Designing a minibinder against a DUF2750 domain-containing protein

The most distinctive feature of this site is a tryptophan on one of the target's helices, within reach of the same binder strand that pairs with an exposed strand of the target. The target is a DUF2750 domain-containing protein from Alteromonas aestuariivivens, and the binder is a 91-residue minibinder. Nothing here was measured in a laboratory: the structures were computed, and each effect was called from a prediction model's own confidence in the interface.

Target sequence: MNVFPNTVTESLSENLIRQACQLSPEERAELFIQYVQKAQQVWLLQGDAGFVMVEHGDSVCLPVWPHQDLAKAWSLSSQQPARQISVELSTFVQTWLPGLMANQTELLIFPAGPATDALALDGDEVTKALSGEGED

Starting binder sequence: SEEEIAELIRKITQELMQISKDNAGGSKIFEFDYPPIVETLEDMKEMIDRQKAYWDKEYPEMSEENRKKYKERMKRIKELFEELKEAYENQ

Backbone model:
């Protein structure tokens, strides 16, 4: 079953959004890694006071999405008014990930629905996944 | 030292982030004007200035408890920033 398009698209159908959001946290993280390598950008949310952040356990996390429409869907379902902002993948890896690690801030990978069931990865783990994918 | 500078940057960032958390009404979702890199003293000053400008506008809408916390945190941020300036001068 192909849950996500093979090519980069500007929009996702409502059915595709629903199917992607119903994936397990591990499946959503894998989809994030695979798709951002094709799209060459990562999506964040930005509100009036800055970027949307999530407390997850004892950690602060920056939520990230592989596609604008997935970030928008989460923003709407969470009643968190924010605009979608993209970061080029190279800037994300070279600038954002080191900065987040320096401040002990993790990434929350593709949260869907209520914000509580996504994988939290540190910047080193995300860097390795993006550079070392396919070793298995 | 580079370690002292990095630690002071982290401390200031955490104090600024806590202002956002204090004003999130108990929510686990909050907003923070997080720059991707803070490498220089000027980067930190810009971050502090942007955050202060935003929260000063929000100050009248804060509870009395959160106004008190805000003033205490901004005082501590000012003290940490002076330490950061000294750490840069001693490199």

The tryptophan is W74. In the starting model, binder strand residues 29 to 32 ran along target strand residues 50 to 55, with backbone hydrogen bonds from binder K28, F30, F32 and D33 to target E55, M53, F51 and A49. Binder helix 1 reached target A102, N103 and Q104 through R10, T13 and Q14, while M17 and K21 met V60 and E55. A binder loop, residues 33 to 37, covered the target helices around T95, W96, G99 and L100. Each step below was one replacement, tested against the running best.

The first step was I29->K, on the binder strand, where the isoleucine had lain against target W74 and Q80. Variant I29->K behaved as a compromised binder in the prediction, so the starting design remained the running best. The lysine still touched W74 and gained a hydrogen bond to S78, but lost Q80. A likely reason is that a charged chain is a poor substitute for a greasy one beside tryptophan.

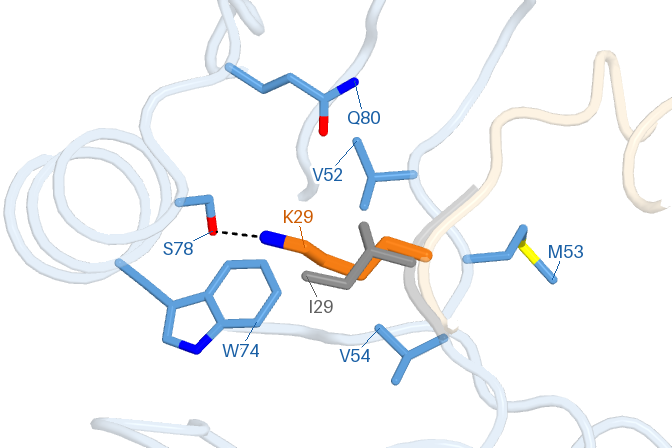
Close-up of I29->K, with the old side chain in gray, the new one in orange and target residues V52, M53, V54, W74, S78 and Q80 in blue. The close-ups each come from a single predicted structure, whose polar contacts are dashed; the text counts only contacts that most of the models share.

Next came F30->L, one residue along the strand. The phenylalanine had touched target M53, E55 and V60, and its backbone was bonded to M53. What F30->L did, basically, was reduce predicted binding, and it was not kept. The backbone bond survived, as did the contacts with M53 and V60, but E55 was lost. The smaller, non-aromatic leucine probably covered less of this patch.

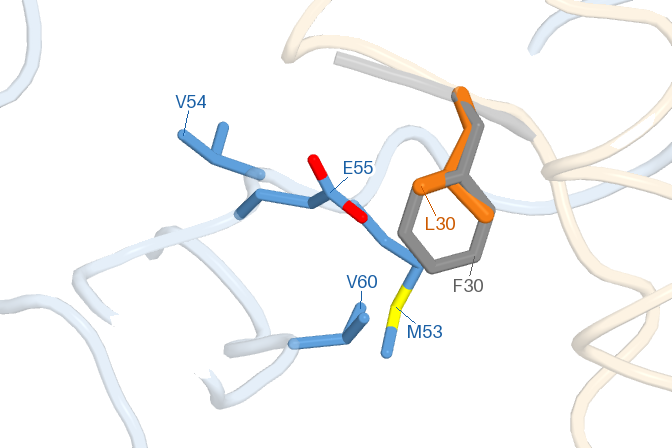
Close-up of F30->L, with target residues M53, V54, E55 and V60.

The following step was E31->A. The glutamate's side chain had hydrogen-bonded to the backbone of target D48 and A49 and to Q80, and had also touched G47, A49, G50 and V52. Engineered into the running best, the E31->A mutation was predicted to loosen binding to the target by a wide margin, and it was dropped. Only contacts with A49 and G50 remained. Alanine has no polar group to replace the lost hydrogen bonds, which probably explains much of the drop.

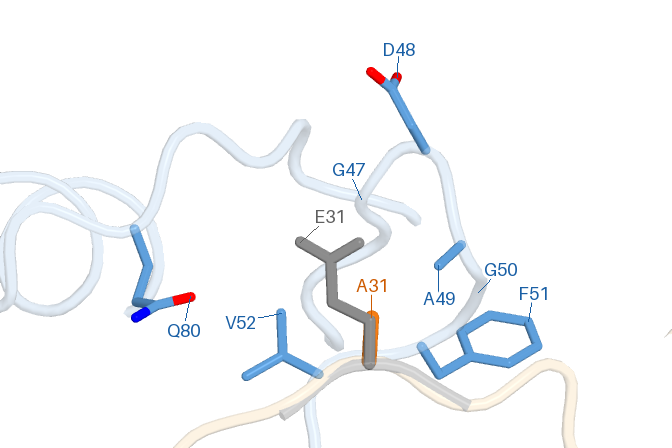
Close-up of E31->A, with target residues G47, D48, A49, G50, F51, V52 and Q80.

E31->H put a different polar side chain in the same place, facing the same set of glutamate contacts. Variant E31->H behaved as a compromised binder by prediction, and the glutamate stayed. Histidine kept the hydrogen bond to Q80 and all the glutamate's packing contacts, but lost the bonds to the backbone of D48 and A49. Those two bonds may therefore matter more than the one to Q80.

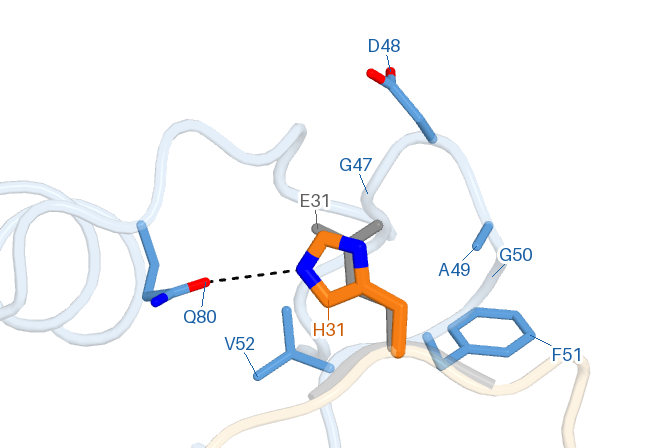
Close-up of E31->H, with target residues G47, D48, A49, G50, F51, V52 and Q80.

The next replacement, I29->L, returned to the position facing W74 and Q80, this time exchanging one greasy side chain for another. What I29->L did, basically, was reduce predicted binding, leaving the running best unchanged. Leucine held both original contacts and added V54, so the local contacts do not explain the result. Away from the site, R10 lost its hydrogen bond to the backbone of A102.

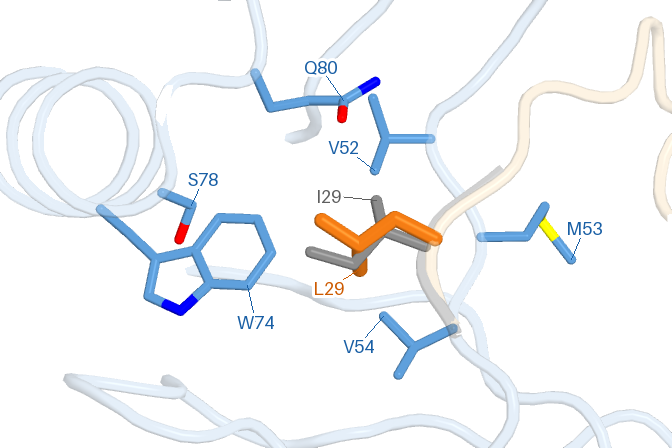
Close-up of I29->L, with target residues V52, M53, V54, W74, S78 and Q80.

F32->L came next. This strand phenylalanine had a backbone hydrogen bond to target F51 and no other listed contact. Engineered into the running best, the F32->L mutation was predicted to loosen binding greatly, and it was discarded. The backbone bond was still there, while R10 lost Q104, F30 lost E55 and E31 lost G50. Losing an aromatic ring of this size may have disturbed the neighbors, though the contacts alone do not settle it.

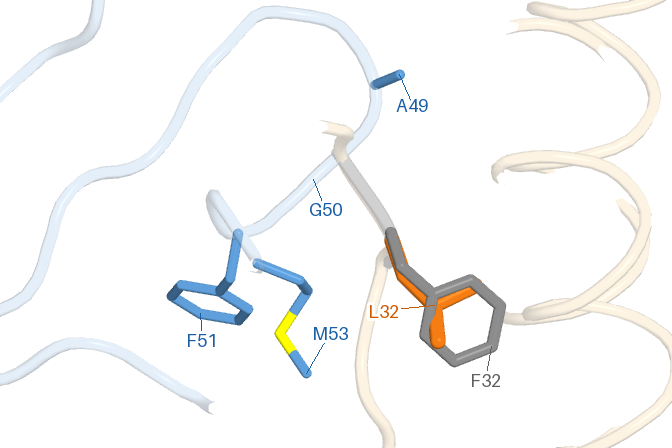
Close-up of F32->L, with target residues A49, G50, F51 and M53.

F32->W tried a larger aromatic at that position, again starting from the backbone bond to F51. Variant F32->W behaved as a badly compromised binder in the prediction, and F32 was retained. The tryptophan kept the bond and gained contact with M53, but R10 lost A102 and Q104, and P36 lost T95. Since the ring was still aromatic, its extra bulk is the likelier problem.

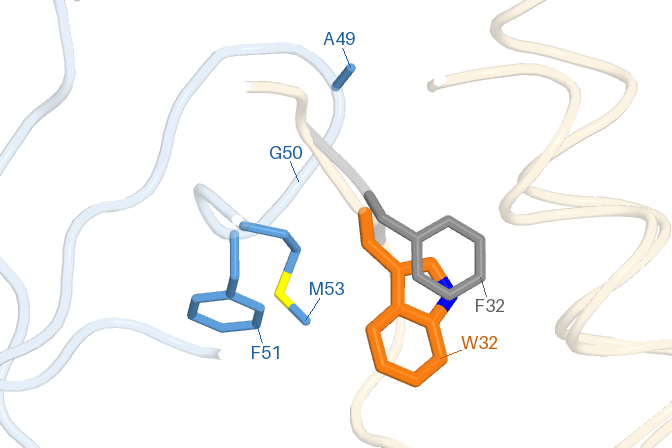
Close-up of F32->W, with target residues A49, G50, F51 and M53.

E31->F placed an aromatic side chain where the glutamate had bonded to the backbone of D48 and A49 and to Q80. What E31->F did, basically, was reduce predicted binding, so the glutamate was kept once more. Phenylalanine preserved contact with G47, A49, G50 and V52 but made none of the hydrogen bonds. Surface contact without polarity was probably not enough here.

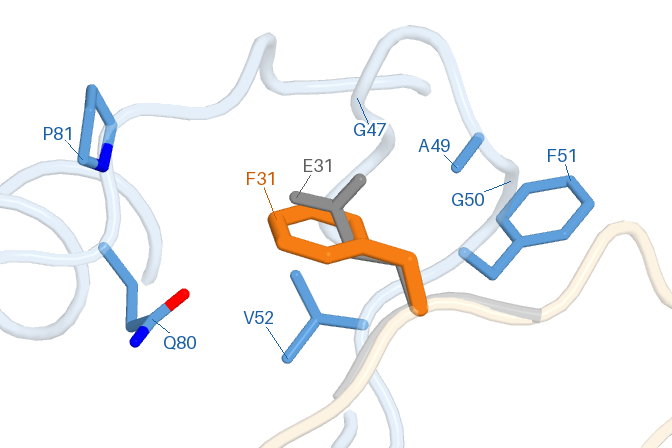
Close-up of E31->F, with target residues G47, A49, G50, F51, V52, Q80 and P81.

The next step, Q51->N, lay on binder helix 2, at a residue with no lasting contact with the target. Engineered into the running best, the Q51->N mutation was predicted to tighten binding, and it was carried forward. Asparagine made no direct contact either. Elsewhere, Y34 gained M53 and T105, while E31 lost G50. Nothing at the position itself explains the gain.

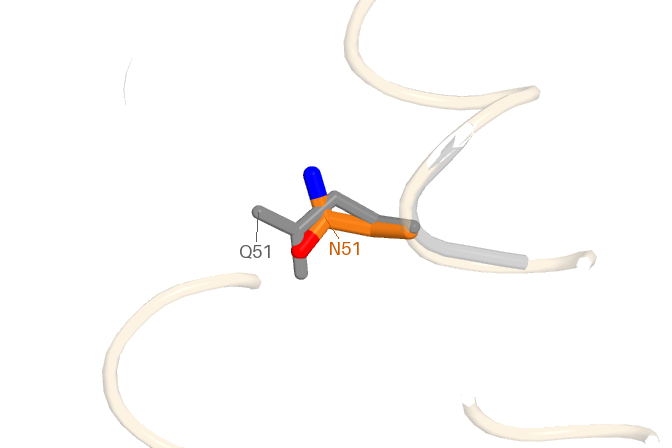
Close-up of Q51->N, with no target residue close enough to be drawn.

P36->W followed, in the binder loop, where the proline had touched target T95 and W96. Variant P36->W behaved as a compromised binder by prediction, and the running best, now with N51, stood. The tryptophan settled against neither residue, and Y34 lost M53, L100 and T105. The larger side chain probably did not fit this part of the loop.

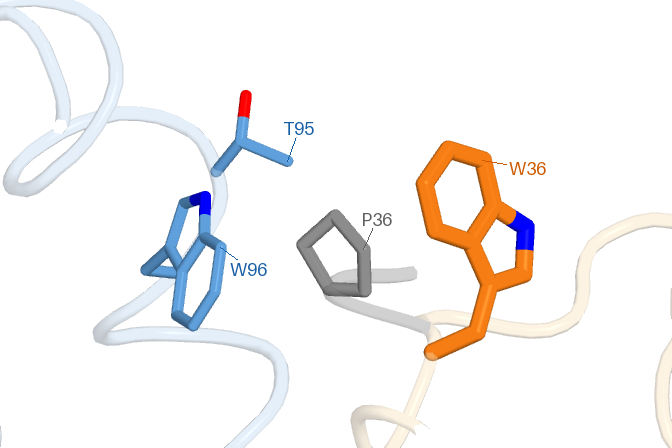
Close-up of P36->W, with target residues T95 and W96.

I37->R was made at the next loop residue, where the isoleucine had rested against T95. What I37->R did, basically, was boost predicted binding, and it joined the running best. The arginine stayed in contact with T95 and its side chain gained a hydrogen bond to the backbone of Q94, though Y34 lost contact with N103. The new polar contact is a plausible source of the gain.

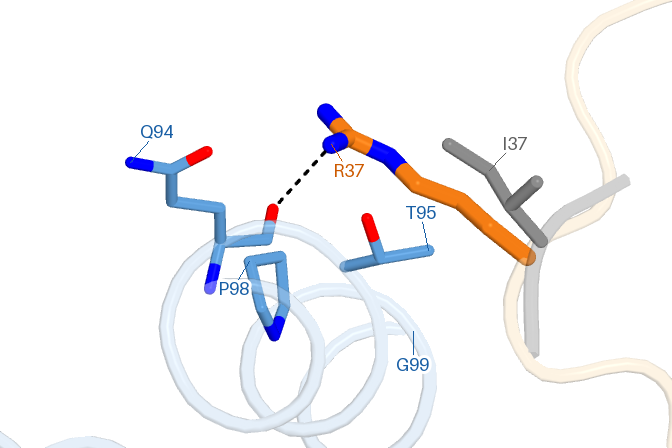
Close-up of I37->R, with target residues Q94, T95, P98 and G99.

A53->E was another helix 2 replacement at a residue without lasting target contact. Engineered into the running best, the A53->E mutation was predicted to preserve binding, and the alanine was kept. Glutamate did not reach the target either, and the one listed change was that Y34 regained N103. A side chain clear of the target would be expected to matter little.

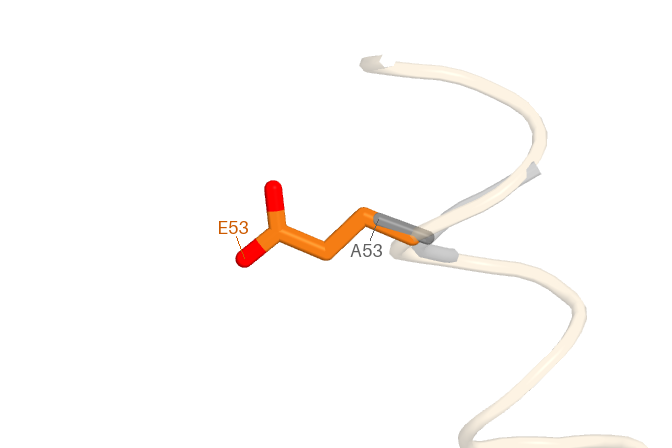
Close-up of A53->E, with no target residue close enough to be drawn.

P35->A changed a loop residue that touched nothing on the target but sat beside Y34. Variant P35->A behaved as an improved binder in the prediction, and it was carried forward. The alanine also made no target contact. Around it, Y34 gained W96 and a hydrogen bond to the backbone of L100 while losing its bond to N103, and F32 gained M53. The benefit may have come through these neighbors.

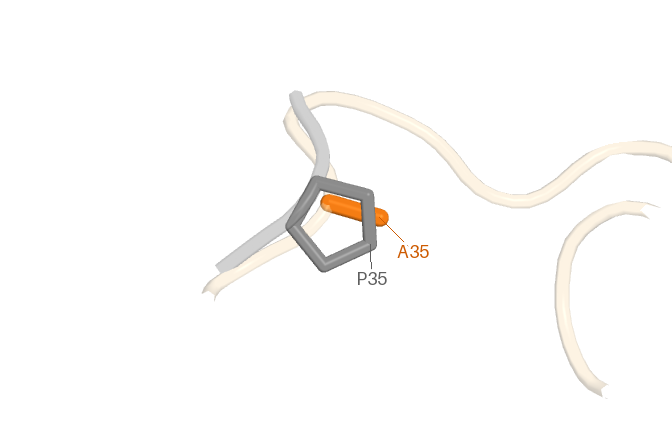
Close-up of P35->A, with no target residue close enough to be drawn.

R10->K was made on helix 1, where the arginine's side chain had hydrogen-bonded to the backbone of A102 and touched N103 and Q104. What R10->K did, basically, was leave predicted binding as it was, and the arginine stayed. Lysine kept only fleeting contact with those three residues, T13 lost its hydrogen bond to N103, and R37 lost P98 and G99. The positive charge was retained, which may be part of why so little changed.

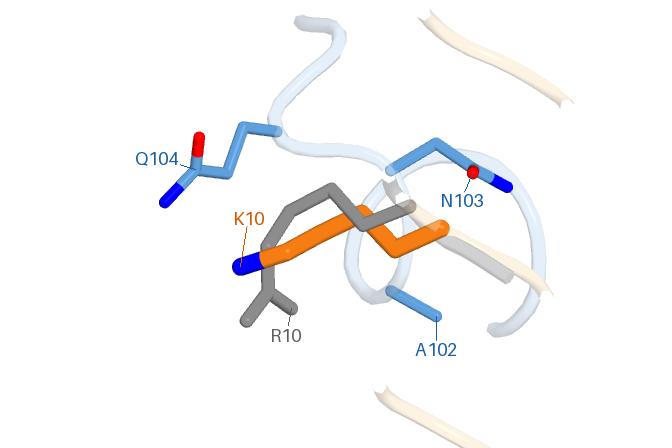
Close-up of R10->K, with target residues A102, N103 and Q104.

T13->L was one turn further along helix 1. The threonine had both touched and hydrogen-bonded to N103. Engineered into the running best, the T13->L mutation was predicted to loosen binding, and it was rejected. Leucine still touched N103 but could not replace the hydrogen bond, a likely reason for the loss. R10 also lost Q104, and R37 lost P98 and G99, while P36 gained T95.

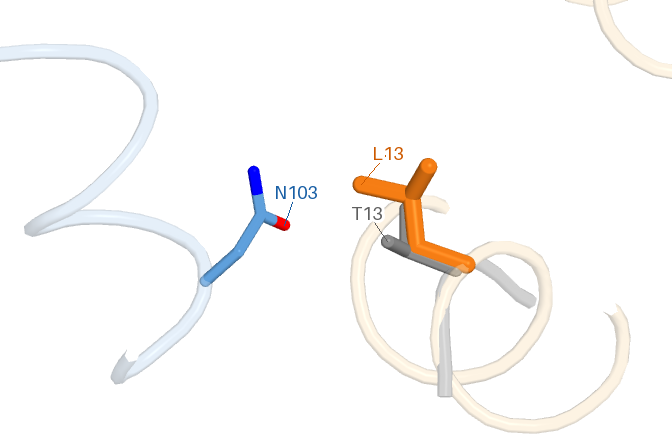
Close-up of T13->L, with target residue N103.

I29->V brought a slightly smaller greasy side chain to the position against W74 and Q80. Variant I29->V behaved as a binder equivalent to the running best by prediction, and the isoleucine remained. Valine touched the same two residues. Both side chains branch close to the backbone, unlike leucine or lysine, which may be why this exchange was tolerated.

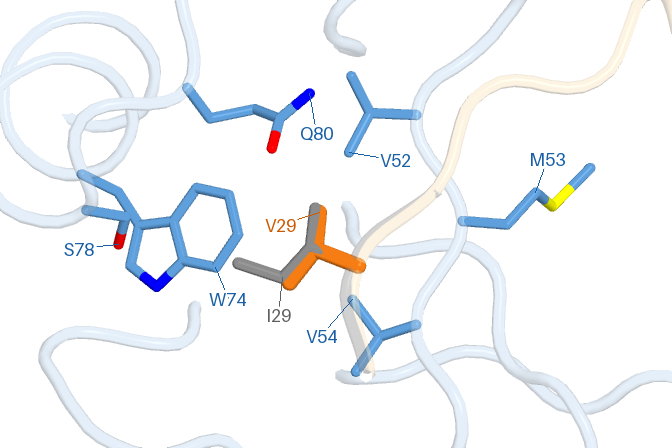
Close-up of I29->V, with target residues V52, M53, V54, W74, S78 and Q80.

Y54->W exchanged one aromatic for another on helix 2, where the tyrosine had lain against D48 and A49. What Y54->W did, basically, was leave predicted binding as it was, so the tyrosine was kept. Tryptophan touched the same two residues, consistent with a broad aromatic surface being what this spot uses.

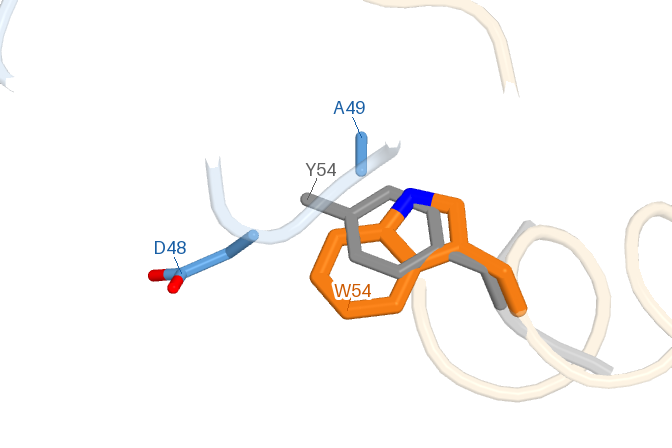
Close-up of Y54->W, with target residues D48 and A49.

E31->Q removed the glutamate's charge but kept its length. In the running best, that glutamate bonded to the backbone of D48 and A49 and to Q80, and touched G47, A49 and G50. Engineered into the running best, the E31->Q mutation was predicted to preserve binding, and it was not adopted. Glutamine lost the bond to Q80, kept both backbone bonds and gained V52. Hydrogen-bonding ability therefore seems to count for more here than negative charge.

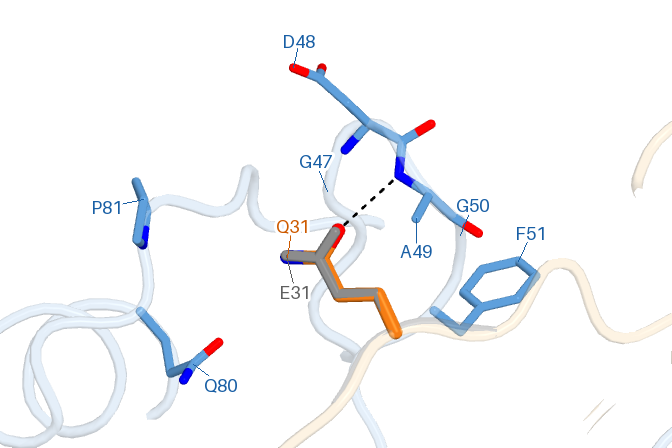
Close-up of E31->Q, with target residues G47, D48, A49, G50, F51, Q80 and P81.

The overall best was thus the starting design with Q51->N, I37->R and P35->A, predicted to be a far better binder than the start.

Final binder sequence: SEEEIAELIRKITQELMQISKDNAGGSKIFEFDYAPRVETLEDMKEMIDRNKAYWDKEYPEMSEENRKKYKERMKRIKELFEELKEAYENQ

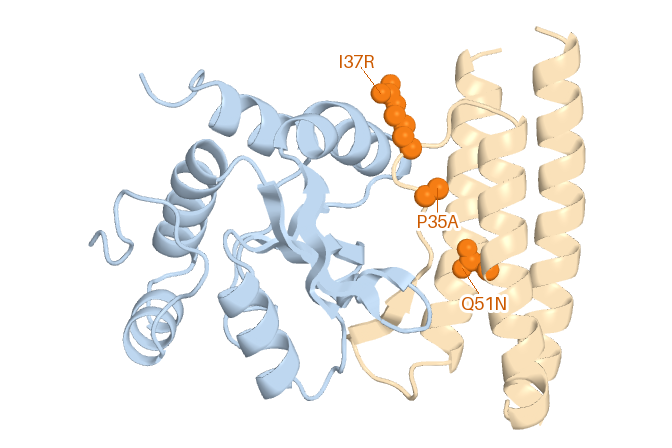
The whole final complex, with the target in pale blue, the binder in pale orange and the side chains that differ from the start as orange spheres.

The predictions favor a binder that pairs a strand with target residues 49 to 55 and fills the positions along it with care. Facing W74 and Q80, position 29 wants isoleucine or valine; lysine and leucine both cost predicted binding. Position 30 favors phenylalanine over leucine against M53, E55 and V60. Position 32 is the strictest tested, since both a smaller side chain and a larger one were predicted to be much worse than phenylalanine.

Position 31 needs a side chain that can hydrogen-bond to the backbone of D48 and A49. Glutamate and glutamine both did so; alanine, histidine and phenylalanine did not, and all three fared worse. Near N103, position 13 should stay polar, while position 10 accepted either arginine or lysine. Position 54 accepted either tyrosine or tryptophan beside D48 and A49.

In the loop, arginine at 37 suits the backbone of Q94 and the surface around T95, and tryptophan at 36 is best avoided. The gains from alanine at 35 and asparagine at 51 came without direct contact, so they are worth keeping in this scaffold but are weaker as general rules. Whether any of these designs truly binds remains unknown.